# Fitting an antibody to ThiS

An asparagine in a short loop, flanked by isoleucine and proline, lies where both chains of an antibody Fv meet its target, the thiamine biosynthesis protein ThiS from Desulfitibacter.

Target sequence: MLKIKLSLSGSLRHIYEDKQSEIVIEVQNPTTVRKLLCSIGINPIVVARVFVNGKCESKDYLIATDEEIVLLGPLAGG

Starting antibody: VH: QVQLVESGGGVVQPGRSLRLSCAASGFTFSDRVMHWVRQAPGKGLEWVALIGLVESYKYYSDSVKGRFTISRDNSKNTLYLQLKSLRPDDTAVYYCVGDELPGDNWLFAHWGQGTLVTVSS VL: DIQMTQSPSSLSASIGDRVTITCRASRHVYKIVNWYQHKPGRAPKLLIYEASKLHAGVPSRFSGSGSGTDFTFTISSLQPEDFATYYCQQSYSSKAAFGGGTKVDIK

This is the structural model for those sequences.
Amino acid sequence: MLKIKLSLSGSLRHIYEDKQSEIVIEVQNPTTVRKLLCSIGINPIVVARVFVNGKCESKDYLIATDEEIVLLGPLAGG
Amino acid sequence: QVQLVESGGGVVQPGRSLRLSCAASGFTFSDRVMHWVRQAPGKGLEWVALIGLVESYKYYSDSVKGRFTISRDNSKNTLYLQLKSLRPDDTAVYYCVGDELPGDNWLFAHWGQGTLVTVSS
Amino acid sequence: DIQMTQSPSSLSASIGDRVTITCRASRHVYKIVNWYQHKPGRAPKLLIYEASKLHAGVPSRFSGSGSGTDFTFTISSLQPEDFATYYCQQSYSSKAAFGGGTKVDIK
Repeated sequence: MLKIKLSLSGSLRHIYEDKQSEIVIEVQNPTTVRKLLCSIGINPIVVARVFVNGKCESKDYLIATDEEIVLLGPLAGG
Repeated sequence: QVQLVESGGGVVQPGRSLRLSCAASGFTFSDRVMHWVRQAPGKGLEWVALIGLVESYKYYSDSVKGRFTISRDNSKNTLYLQLKSLRPDDTAVYYCVGDELPGDNWLFAHWGQGTLVTVSS
Repeated sequence: DIQMTQSPSSLSASIGDRVTITCRASRHVYKIVNWYQHKPGRAPKLLIYEASKLHAGVPSRFSGSGSGTDFTFTISSLQPEDFATYYCQQSYSSKAAFGGGTKVDIK
């Protein structure tokens, strides 16, 4: 059982304004960031950057331990 | 060979309830975000709802929020839509929709044949 | 919610014509707009994704362009099988929205 804390930052708060800014998710097995996003109904294309314990990672990063993950949306003038 | 087959449509009176089902095959159902889309007679396509891979993560259009419930049973490869408090303007063909993942985007690439719901007195 | 305003609502054209359909989003959606073809009695078919990318097996006479709020879909040389209704769709937000559709009739 993995407990993963997701933080939605930047433009993602506008895109997913009906979600809490911090979401705790429990998963049975290791999973990628991409699949975790799909788990909670976040379209991966709107996530521009992923940070795991302060380090920038790809959406293909395998989450295998309890971790805090920060998600940033795209930077835009609109 | 992705297949989506809707069922459960029919003619019902206003205020009644109906449950639509969508049987999925040819892909790993538990890995896919699933949607319902409808088309009223003479009207365009209207997105209705989506469900994430985790059951508690659901989104609805404003036209159905509070009345419809999307759900899934991954052990049966089945998507559901519970329609409550039906109105005449809910009359439509209801499509089950799954994505074809090119990676980072939800694409409505796989559609069922649709099931007709008619709400009339 | 993000509205997609599609125009025209219908058009008639001859085989071989260039057909252009536009779609405007009520807010910035980057390039996260898709285009679908819908023929009577059939399920909709995905043609274009991410504003301009052709889905597998889609003929090259179909194309798309745009970003931000303004998007264009083009059929370069209309064929008899292109009689259909076409829809734009944004998937940027969780509440995906379709345009109102453009019915293309063959003269």

All structures and outcomes here are computed, and none is confirmed by experiment. Numbering runs sequentially along each chain, and antibody residues are marked heavy or light. Each trial modifies the parent sequence, the best design so far.

## Trial 1

What does heavy Y57→W/heavy Y59→I/light S91→L do? Computed binding stays about level. In CDR-H2, tryptophan reaches beyond target I40 to K19 and I23, while isoleucine gives up tyrosine's packing and its hydrogen bond to target K19. Gain and loss may cancel. Light L91 keeps the backbone hydrogen bond to target N43, and the parent sequence stands.

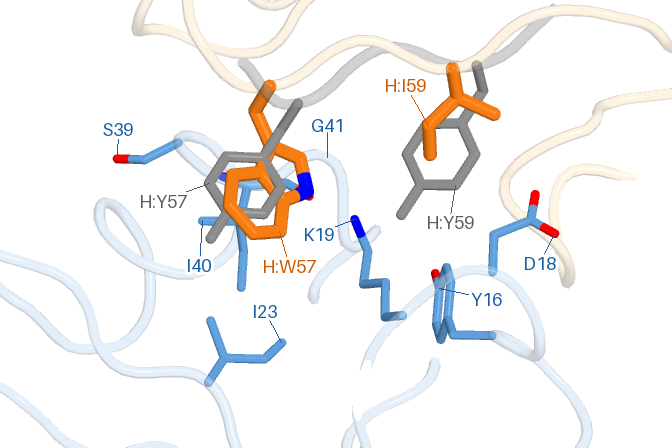
Heavy Y57→W/Y59→I near target Y16, K19, I23 and I40, with old side chains gray, new ones orange and target residues blue. Dashes in these pictures mark polar contacts in a single prediction; only those that persist from model to model count as bonds in the text.

## Trial 2

How does heavy Y57→R/light I32→P fare? It is predicted to impair binding. Both positions keep their packing, on target I40 and I45 respectively, but arginine brings a positive charge near target K19, probably repelling it. Heavy N105 also loses its hydrogen bond to target N43.

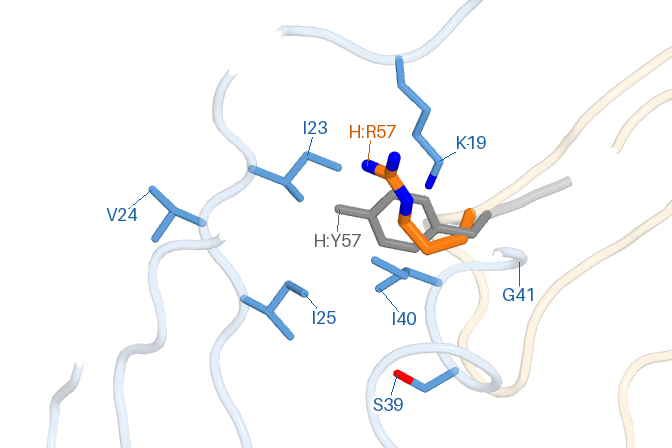
Heavy Y57→R near target K19 and I40.

## Trial 3

What follows from heavy G52→A/G103→P/N105→D? Computed binding goes up, and all three replacements carry forward. Alanine packs against target I40, where glycine only skimmed the surface. In CDR-H3, proline makes no lasting contact but may stiffen the loop, while aspartate stays against target I45 without the bond to N43. Their separate contributions are unknown.

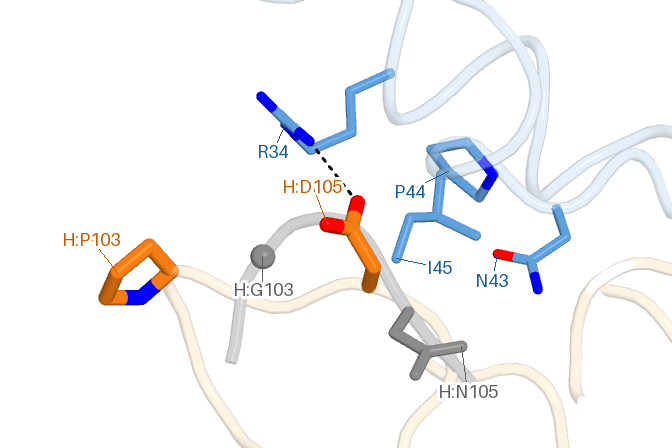
Heavy G103→P/N105→D near target R34, N43 and I45.

## Trial 4

And heavy Y57→L/D104→F? The pair is expected to reduce affinity greatly. Leucine still meets target I40, but phenylalanine finds no stable partner where aspartate, in the parent's model, grazed target R34. Backbone hydrogen bonds from CDR-H2 to target C38 and S39 also vanish, which may explain part of the drop.

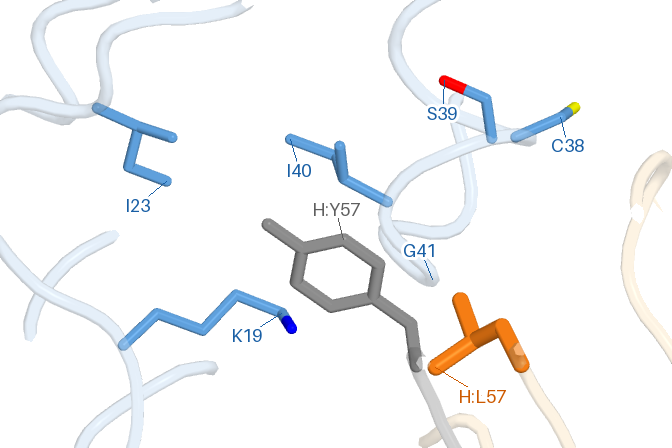
Heavy Y57→L near target I40 and G41.

## Trial 5

What happens with heavy D105→K/light E50→L? Computed binding goes down. Leucine gains packing against target I45, while lysine loses aspartate's contact there. Removing two negative charges and adding a positive one plausibly suits the target's basic R34 and K59 poorly.

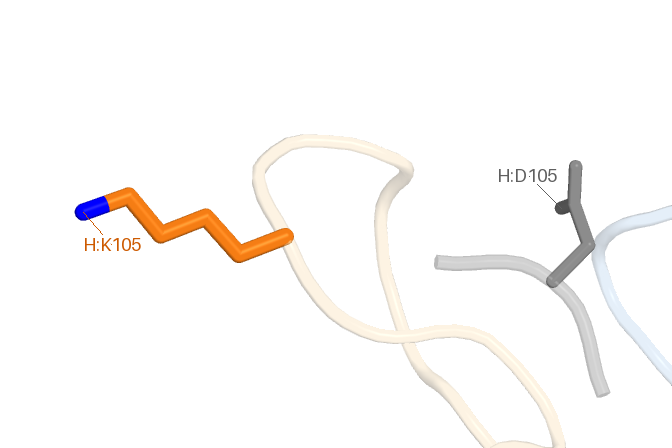
Heavy D105→K, with the old binder laid onto the new pose and no target residue close enough to draw.

## Trial 6

Does heavy Y57→M/W106→F change anything? It is predicted to impair binding. Methionine keeps the contact with target I40, and phenylalanine covers target G41 through P44 as tryptophan did, even adding C38. The contacts do not explain the decline.

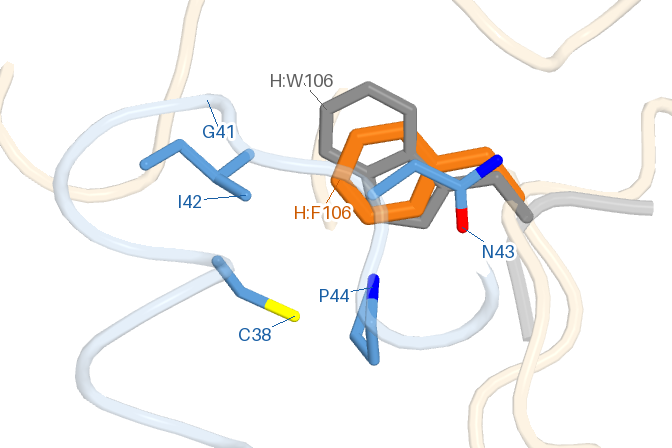
Heavy W106→F near target C38 and G41 through P44.

## Trial 7

What about heavy Y59→Q/W106→T? Computed binding goes down sharply. Tyrosine had hydrogen-bonded to target K19, and tryptophan had lain across the target's N43 loop. The variant cannot be placed reliably, so its contacts are unknown.

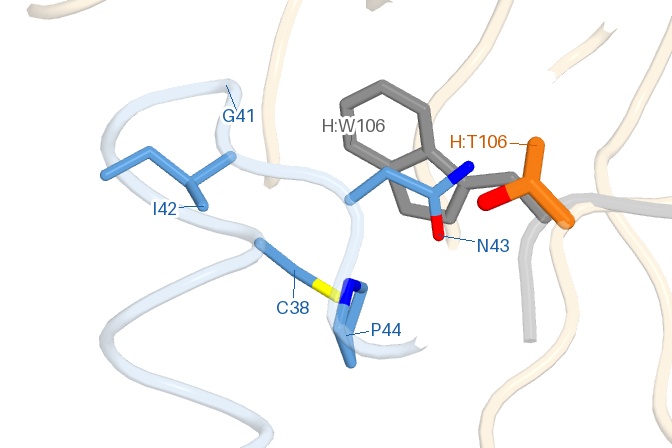
Heavy W106→T with target G41 through P44.

## Trial 8

Where does heavy A52→M/light Y92→N lead? It is expected to reduce affinity substantially. No dependable pose emerges. Methionine may be too long for alanine's place against target I40, and polar asparagine may poorly replace a ring resting on hydrophobic target I15 and V46.

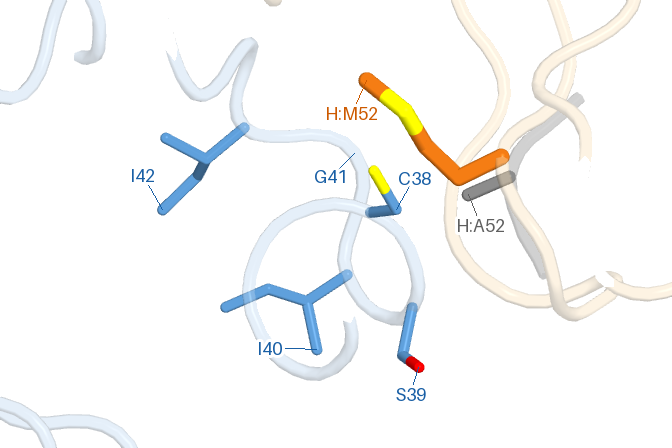
Heavy A52→M, laid onto the earlier design's pose, near target S39 and I40.

## Trial 9

How does heavy Y57→K/Y59→F compare with the parent sequence? It is predicted to impair binding. Lysine retains packing on target I40. Phenylalanine meets target Y16 but, lacking a hydroxyl, loses the hydrogen bond to target K19. That loss or the added positive charge could be responsible.

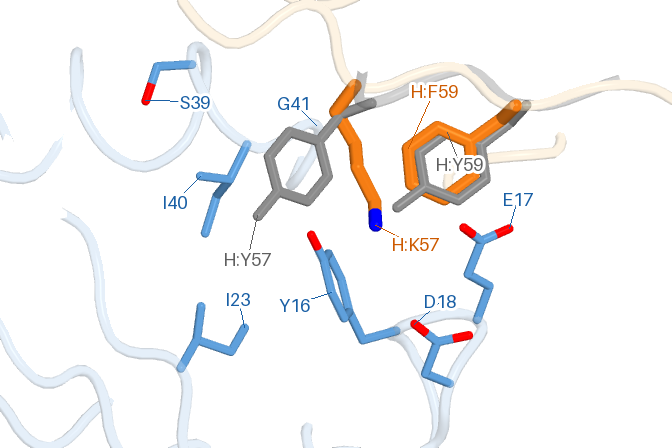
Heavy Y57→K/Y59→F near target Y16 and I40.

## Trial 10

What comes of heavy L53→A/light E50→K? Computed binding goes down. Alanine preserves the backbone bond to target C38 but gives up leucine's packing on target K35 and C38. Lysine gains contact with target I45, yet its charge or the thinner cover on the helix may outweigh that.

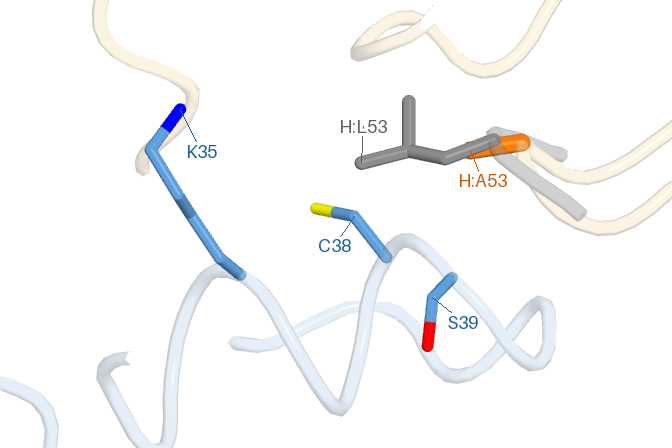
Heavy L53→A near target K35, C38 and S39.

## Trial 11

And heavy V54→L/light S91→T? These replacements are expected to enhance affinity and join the parent sequence. Both keep their backbone hydrogen bonds, to target S39 and N43 respectively, and heavy Y59 gains one to the backbone of target I40. The slightly larger side chains may settle the existing fit.

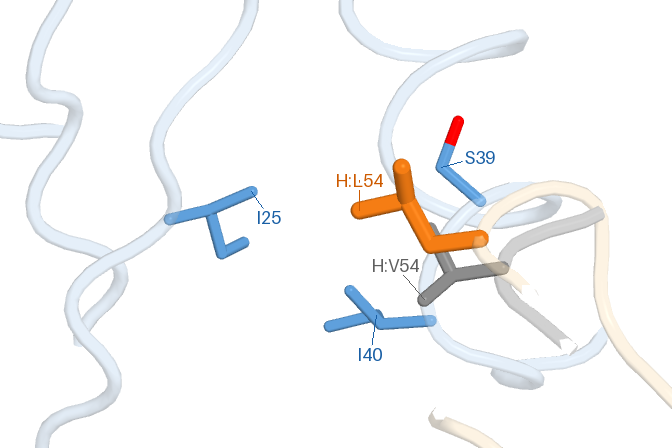
Heavy V54→L near target I25, S39 and I40.

## Trial 12

What does heavy A52→G/L54→H bring? It is predicted to impair binding severely. Glycine loses alanine's packing on target I40, histidine only brushes target S39, and the backbone bonds to target S39 and C38 disappear. CDR-H2 seems to lose its seat on the end of the helix.

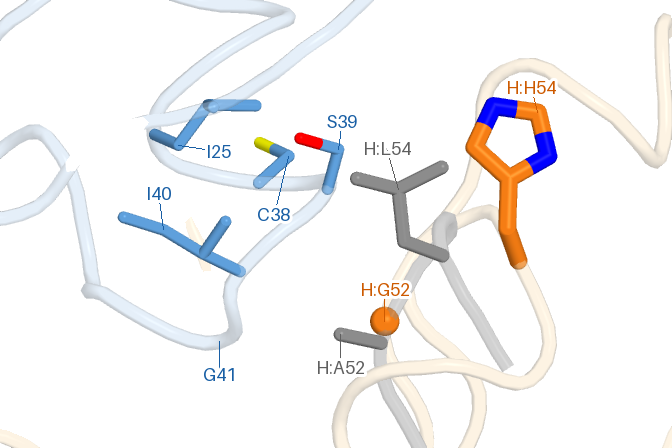
Heavy A52→G/L54→H near target C38, S39 and I40.

## Trial 13

How does heavy Y59→I/light Y92→D turn out? Computed binding goes down steeply. Isoleucine loses hydrogen bonds to target K19 and I40, while aspartate scarcely reaches target I15 and V46. A charge probably suits that hydrophobic patch badly. Heavy I59 was tolerated in trial 1, though with different companions, so the blame remains uncertain.

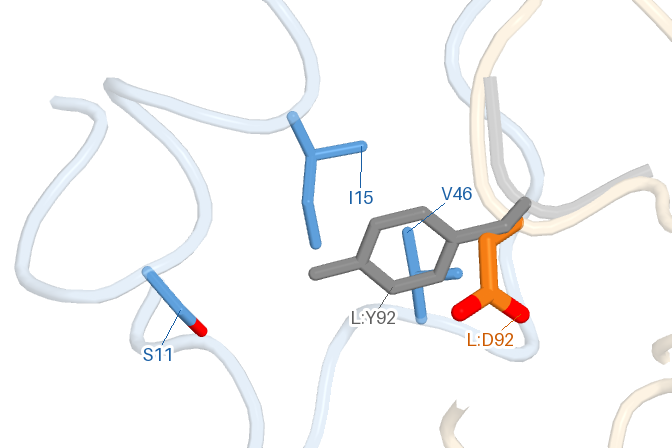
Light Y92→D near target S11, I15 and V46.

## Trial 14

What is the effect of heavy P102→Y/W106→S? It is predicted to improve binding, and both replacements are kept. Tyrosine has no persistent target contact, and serine covers less than tryptophan while keeping the backbone bond to target N43. The benefit may be indirect: heavy K65 gains a salt bridge to target E17, and heavy L101 packs against target R34, although heavy Y59 lets go of target K19.

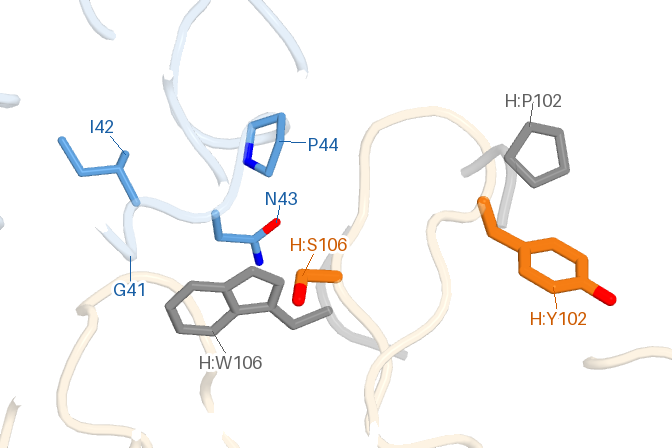
Heavy P102→Y/W106→S with target G41 through P44.

## Trial 15

What does heavy Y59→S/D104→N do? It is expected to reduce affinity. Serine loses tyrosine's contacts with target Y16, E17 and I40. Neutral asparagine loses aspartate's salt bridges to target R34 and K59 and its backbone bond to I45. The pose shifts and heavy D105 takes over the bridges, apparently without making up the loss.

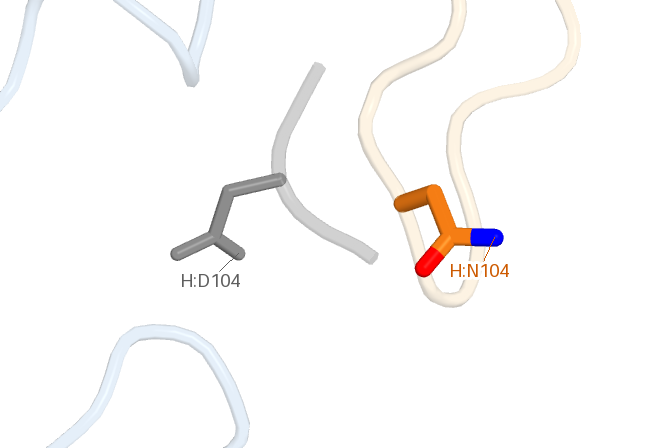
Heavy D104→N, with the old binder laid onto the new pose and no target residue close enough to draw.

## The resulting design

The best design comes from trial 14, with computed binding far above the start and a confidently predicted interface. It carries heavy G52→A/V54→L/P102→Y/G103→P/N105→D/W106→S and light S91→T.

Final sequence: VH: QVQLVESGGGVVQPGRSLRLSCAASGFTFSDRVMHWVRQAPGKGLEWVALIALLESYKYYSDSVKGRFTISRDNSKNTLYLQLKSLRPDDTAVYYCVGDELYPDDSLFAHWGQGTLVTVSS VL: DIQMTQSPSSLSASIGDRVTITCRASRHVYKIVNWYQHKPGRAPKLLIYEASKLHAGVPSRFSGSGSGTDFTFTISSLQPEDFATYYCQQTYSSKAAFGGGTKVDIK

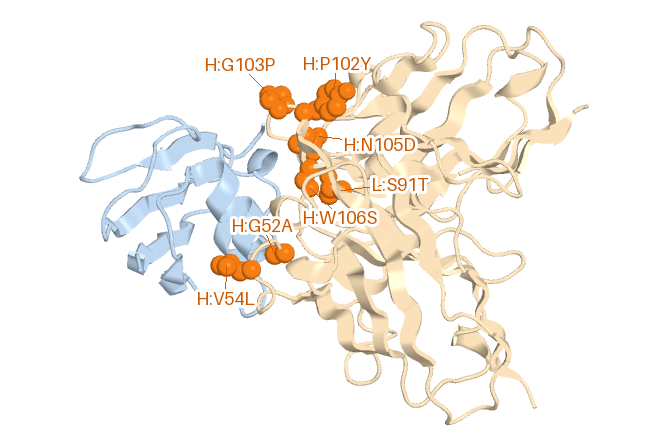
The final complex, with the target pale blue, the binder pale orange and side chains that differ from the start as orange spheres.

What does ThiS want from a binder? The predictions favor a close fit around target C38 to I40: small alanine at heavy 52, leucines making backbone bonds at heavy 53 and 54, and tyrosines at heavy 57 and 59. They also favor complementary charge, with heavy D31 facing target K35, heavy D104 facing target R34 and K59, and heavy K65 facing target E17.

Target N43 takes hydrogen bonds from heavy D105, heavy S106 and light T91, so a large ring at heavy 106 appears dispensable in this setting. Hydrophobic target I15, I45 and V46 suit the nonpolar surfaces of light I32 and Y92.

The predictions discourage positive charge at heavy 57, heavy 105 or light 50, short polar residues at light 92, and removing the acid at heavy 104. Because every trial combines replacements, each of these single-position preferences remains an inference.